# Nanobody substitutions against a PadR domain protein

The target is Transcription regulator PadR N-terminal domain-containing protein, from Bacillota.

Target sequence: MAREKYQTLTEQMFYILICLKNEACGVDIMKMAAELTDGRVLIGPGTLYSLLDNFVKEKMIIETKTENRKKSYIITNLGEEMLEKEYRRLTKQKSDYEALVKGGGQDER

Starting nanobody (VHH), numbered sequentially along the chain: EVQLVESGGRLVRTGGSLRLSCAASGSLSSFNDIGWFRQAPGKEREVVALIYSTDGRTWHADFVKGRFTISRDNAKNTVYLQMNSLKPEDTAVYYCAAISRETVKTYWGQGTQVTVSS

All structures and binding outcomes here are computed predictions, and none comes from an experiment.

## CDR2 and its neighboring loops

The first candidate, with Arg57Leu and Trp59Met in CDR2, is predicted to reduce affinity sharply compared with the starting design, which is the current lead. In the lead, Arg57 forms a salt bridge with target Glu80, despite the nearby positive charge of target Lys21, and Trp59 lies against target Glu23, Thr64 and Ile74. The variant has no reliable modelled position on the target. Losing the charge, the broad aromatic ring or both could account for this.

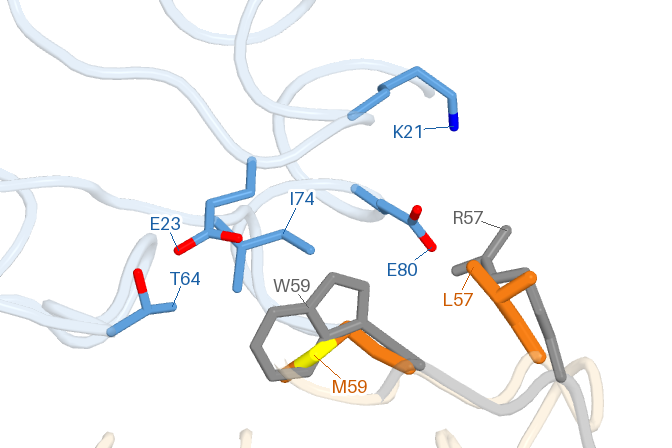
Arg57Leu and Trp59Met are overlaid on the lead's pose near target Lys21, Glu23, Thr64, Ile74 and Glu80, with old side chains gray, new ones orange and target residues blue. Here and below, any dashes link polar atoms that lie close in one sampled model; some don't hold up in repeat predictions, and the text doesn't count them.

The candidate with Tyr52His in CDR2 and Thr106Asp in CDR3 performs far worse than the current lead in the predictions. Tyr52 hydrogen-bonds to the backbone of target Ile75 and rests on target Thr76 and Asn77, while Thr106 hydrogen-bonds to target Lys59. The new contacts are uncertain. Histidine may be too short to reach that backbone, but its effect cannot be separated from the aspartate's.

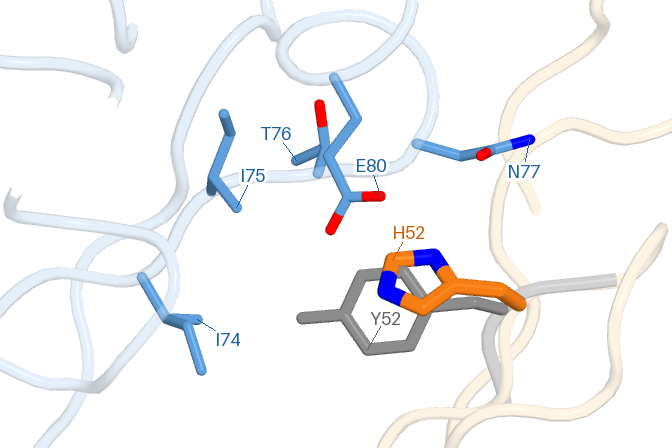
Tyr52His is shown with target Ile75, Thr76 and Asn77.

For Tyr52Asn with Glu102Asp, the computed result is a large loss of binding relative to the current lead. Glu102, in CDR3, only grazes target Arg3, so the much more engaged tyrosine seems the likelier source of the loss. No dependable complex emerges to check that reading.

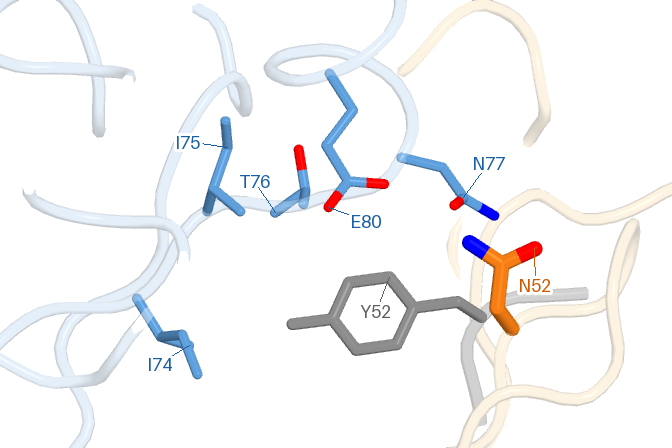
Tyr52Asn is overlaid on the lead's pose beside target Ile75, Thr76 and Asn77.

One would expect the candidate carrying Asp33Gln and Arg57Asn to bind much more weakly than the current lead. Asp33, in CDR1, sits against target Thr76 and Asn77 and hydrogen-bonds to the latter's backbone. The variant cannot be placed with confidence. Glutamine's extra length may spoil this close fit, and a short, neutral asparagine at binder position 57 cannot replace the salt bridge to target Glu80.

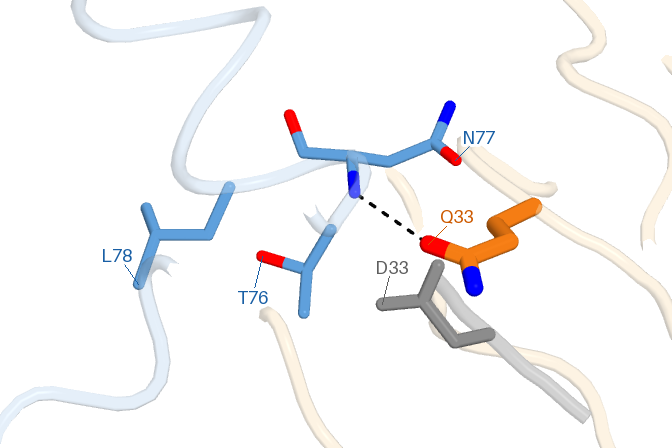
Asp33Gln appears with target Thr76, Asn77 and Leu78.

The predicted binding call for Tyr52Ile alone is a large loss. No convincing bound arrangement remains, and here the effect belongs to one position. Isoleucine is hydrophobic but has neither a flat ring nor a hydroxyl, which suggests that the target stretch from Ile75 to Asn77 needs more than nonpolar bulk.

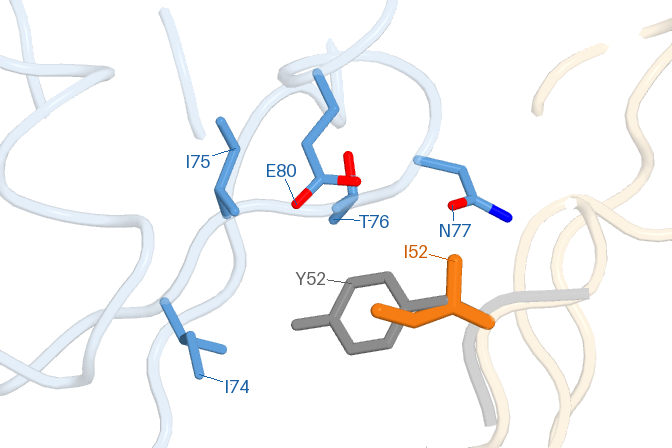
Tyr52Ile is superimposed on the lead's pose near target Ile75, Thr76 and Asn77.

Carrying Trp59Leu and Thr103Asn, the binder forms a modelled interaction that is far weaker than that of the current lead. Thr103, in CDR3, makes only glancing contact with target Met1, whereas Trp59 spans target Glu23, Thr64 and Ile74. The new geometry is unresolved, but leucine plausibly covers too little of that surface. The starting design remains the lead.

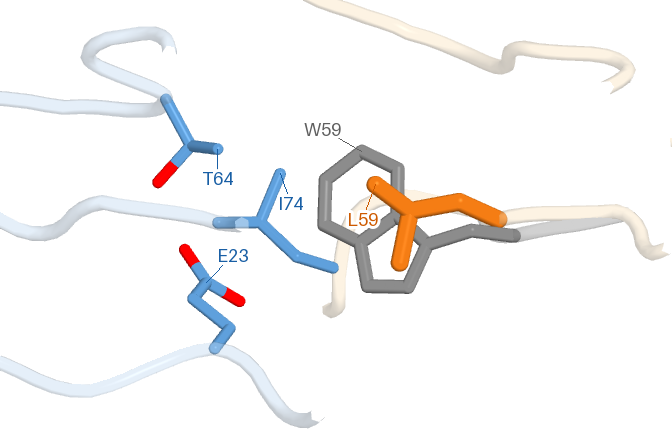
Trp59Leu is overlaid on the lead's pose against target Glu23, Thr64 and Ile74.

## Around target Asn77 and Ile62

Asp33Asn together with Leu50Trp is predicted to enhance affinity greatly over the current lead. Asn33 keeps the aspartate's contacts with target Thr76 and Asn77, including the backbone hydrogen bond, and Trp50 in CDR2 leans on target Ile62 as leucine does. Elsewhere, binder Ser53 gains a backbone hydrogen bond to target Asn77, and binder Asp55 is no longer close to the like-charged target Glu80, although binder Val104 loses its backbone hydrogen bond to target Lys59.

A neutral amide may be easier to bury than a carboxylate, but this pair alone does not show which substitution helps. Both are carried forward in the new lead.

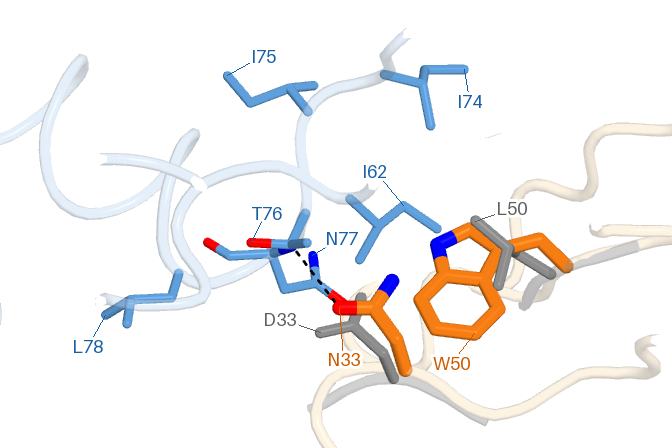
Asp33Asn and Leu50Trp are shown with target Ile62, Thr76 and Asn77.

Against the target, the Asn33Arg candidate is predicted to perform far worse than the current lead. Asn33 fits closely against target Thr76 and Asn77, and the arginine variant finds no reliable placement. A long, charged side chain probably cannot be accommodated so near the target backbone.

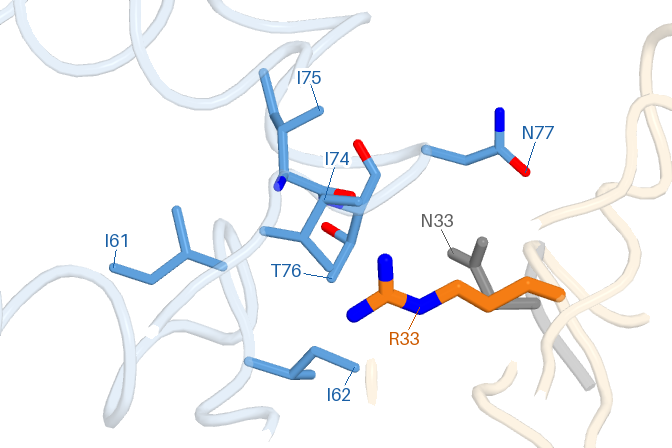
Asn33Arg is overlaid on the lead's pose among target Ile62, Ile75, Thr76 and Asn77.

When binding is computed for Asn33Val, the result is a large loss relative to the current lead. Valine is close to asparagine in size, but it branches early and its side chain cannot hydrogen-bond to the backbone of target Asn77. Its own contacts are uncertain, yet the outcome suggests that being small is not enough here.

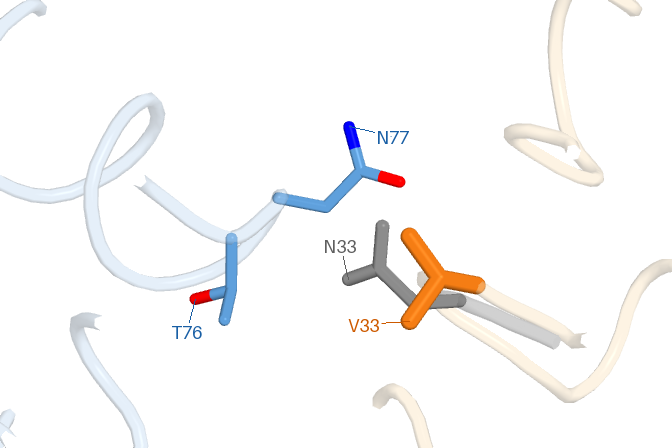
Asn33Val is superimposed on the lead's pose beside target Thr76 and Asn77.

The candidate combining Asn33Asp with Ser53Phe in CDR2 is expected to bind more weakly than the current lead. Asp33 retains the asparagine's contacts, but Phe53 only brushes target Asn77 and loses the backbone hydrogen bond made with serine there. Binder Asn32 gains a backbone hydrogen bond to the same target residue, apparently without making up the difference. Either the restored charge or the bulky ring could be responsible.

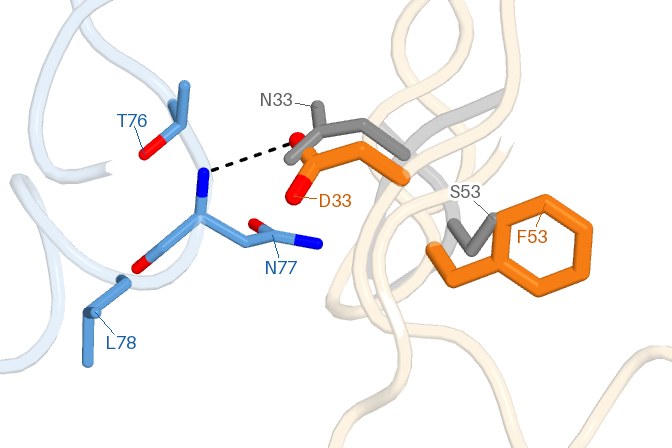
Asn33Asp and Ser53Phe appear with target Thr76, Asn77 and Leu78.

## CDR1, CDR2 and the target helix from Asn77 to Glu81

For Asn32Tyr in CDR1, the predicted binding call is a gain. Asn32 touches only target Asn77, whereas tyrosine lies along target Asn77, Leu78 and Glu81 and hydrogen-bonds to target Arg3. The likely benefit is a ring that covers the helix surface while carrying a polar tip to a further partner.

Nearby contacts shift too. Binder Thr54 trades packing on target Asn77 for a backbone hydrogen bond, and binder Ile99 settles against target Lys59 and Thr76. Binder Asn33 and Val104 lose their packing against target Asn77 and Leu78, respectively. This candidate becomes the current lead.

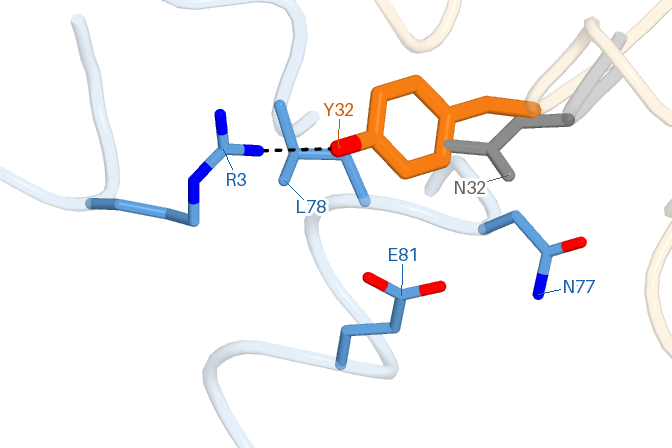
Asn32Tyr is shown with target Arg3, Asn77, Leu78 and Glu81.

With Ser53Ile, the binder forms a predicted interaction that roughly matches that of the current lead. Both residues make a backbone hydrogen bond to target Asn77, which may explain why the side chain can vary as long as that bond survives, as it does not in the Phe53 candidate. The lead keeps Ser53.

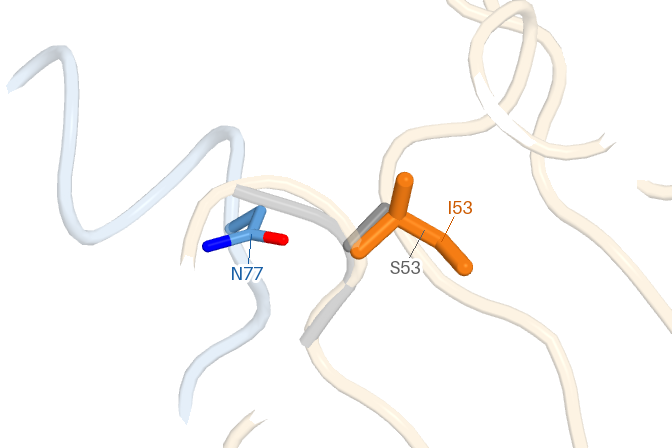
Ser53Ile is drawn next to target Asn77.

Tyr32Ser with Arg57His is predicted to reduce affinity greatly compared with the current lead. Ser32 still touches target Asn77 but no longer reaches target Arg3, Leu78 or Glu81, and His57 has only marginal contact with target Glu80 in place of a salt bridge. Binder Arg101 also loses a salt bridge to target Glu81, and binder Ile99 leaves target Lys59 and Thr76. Binder Asn33 and Val104 regain their earlier packing, which seems small compensation for a looser hold on the helix.

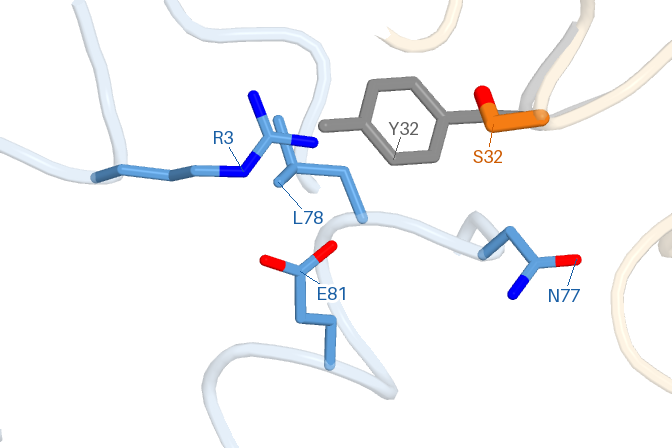
Tyr32Ser appears with target Arg3, Asn77, Leu78 and Glu81.

In the predictions, the Tyr32Arg candidate performs far worse than the current lead. Arginine could in principle pair with target Glu81, but no trustworthy complex results. It may be repelled by target Arg3, the tyrosine's hydrogen-bond partner, and it has no aromatic ring to lay on target Leu78.

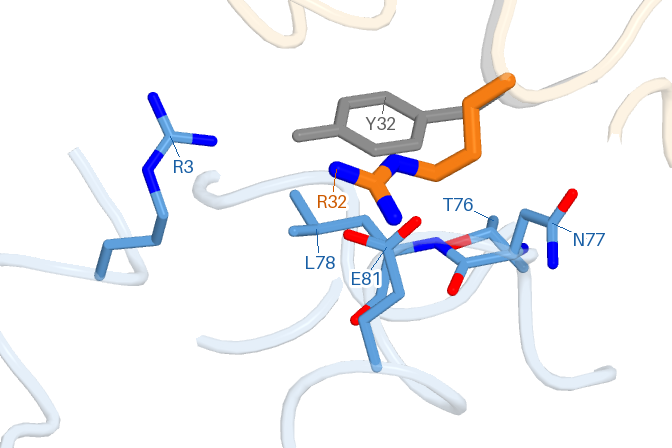
Tyr32Arg is overlaid on the lead's pose near target Arg3, Asn77, Leu78 and Glu81.

## The target's strands and acidic helix face

The computed result for Tyr52Ser with Arg101Ser is a large loss of binding relative to the current lead. In the lead, Tyr52 hydrogen-bonds to the backbone of target Ile75 and contacts target Thr76, Asn77 and Glu80, while Arg101 in CDR3 pairs with target Glu81. The variant's placement is uncertain. Serine has neither the tyrosine's reach nor the arginine's charge, so both substitutions may contribute.

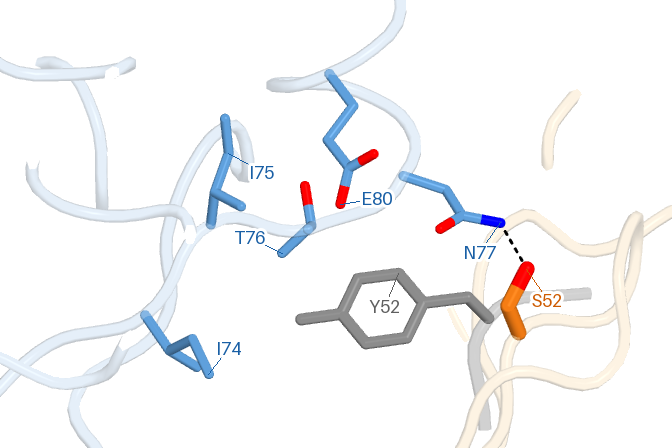
Tyr52Ser is shown with target Ile75, Thr76, Asn77 and Glu80.

One would expect the Trp50Leu candidate to bind more tightly than the current lead. Leucine, the starting residue, meets the same strand residue as tryptophan, target Ile62, so the contacts do not explain the gain. The result suggests that Asp33Asn drives the earlier improvement it shares with Leu50Trp, although Tyr32 is now present too. Leu50 is carried forward in the new lead.

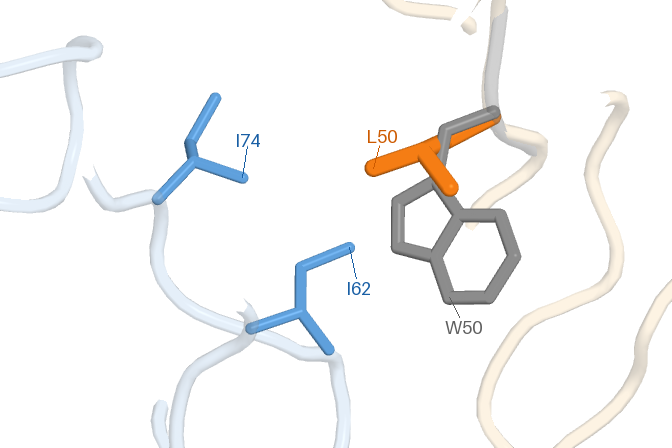
Trp50Leu is drawn with target Ile62 and Ile74.

The predicted call for Ser53Tyr with Arg57Glu is a large loss of binding. The lead's Ser53 makes a backbone hydrogen bond to target Asn77 and its Arg57 pairs with target Glu80, whereas the variant has no well-defined bound position. Glutamate might suit target Lys21 but would probably repel target Glu80, and a ring at binder position 53 may disturb the backbone bond. Neither substitution is kept.

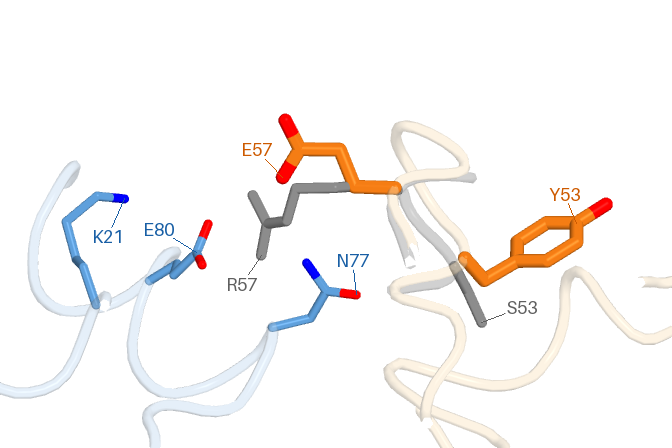
Ser53Tyr and Arg57Glu are overlaid on the lead's pose near target Lys21, Asn77 and Glu80.

## The whole interface

The best design overall is the Trp50Leu candidate, which differs from the start by Asn32Tyr and Asp33Asn. It is predicted to bind far better than the start, with a confidently modelled interface.

Final sequence: EVQLVESGGRLVRTGGSLRLSCAASGSLSSFYNIGWFRQAPGKEREVVALIYSTDGRTWHADFVKGRFTISRDNAKNTVYLQMNSLKPEDTAVYYCAAISRETVKTYWGQGTQVTVSS

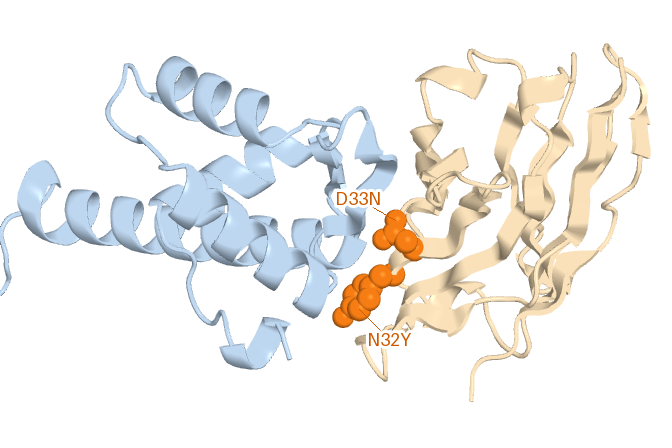
The final complex has the target in pale blue and the binder in pale orange, with side chains that differ from the start as orange spheres.

The predictions favor a binder that surrounds target Asn77 and the adjoining strand and helix. Single substitutions give the clearest support to three binder residues: Tyr32, with its ring on the helix and a hydrogen bond to target Arg3; a compact, polar Asn33 at the backbone of target Asn77; and Tyr52, reaching the backbone of target Ile75. Against target Ile62, leucine is favored over tryptophan at binder position 50.

Paired substitutions argue, less directly, for keeping the binder's broad Trp59 over target Thr64 and Ile74, and its positive Arg57 and Arg101 opposite target Glu80 and Glu81. Binder position 53 accepts serine or isoleucine. The predictions disfavor arginine at binder position 32 or 33, valine at 33 and smaller replacements for Tyr52. More tentatively, they also disfavor aromatic rings at 53 and removing or reversing the charge at 57.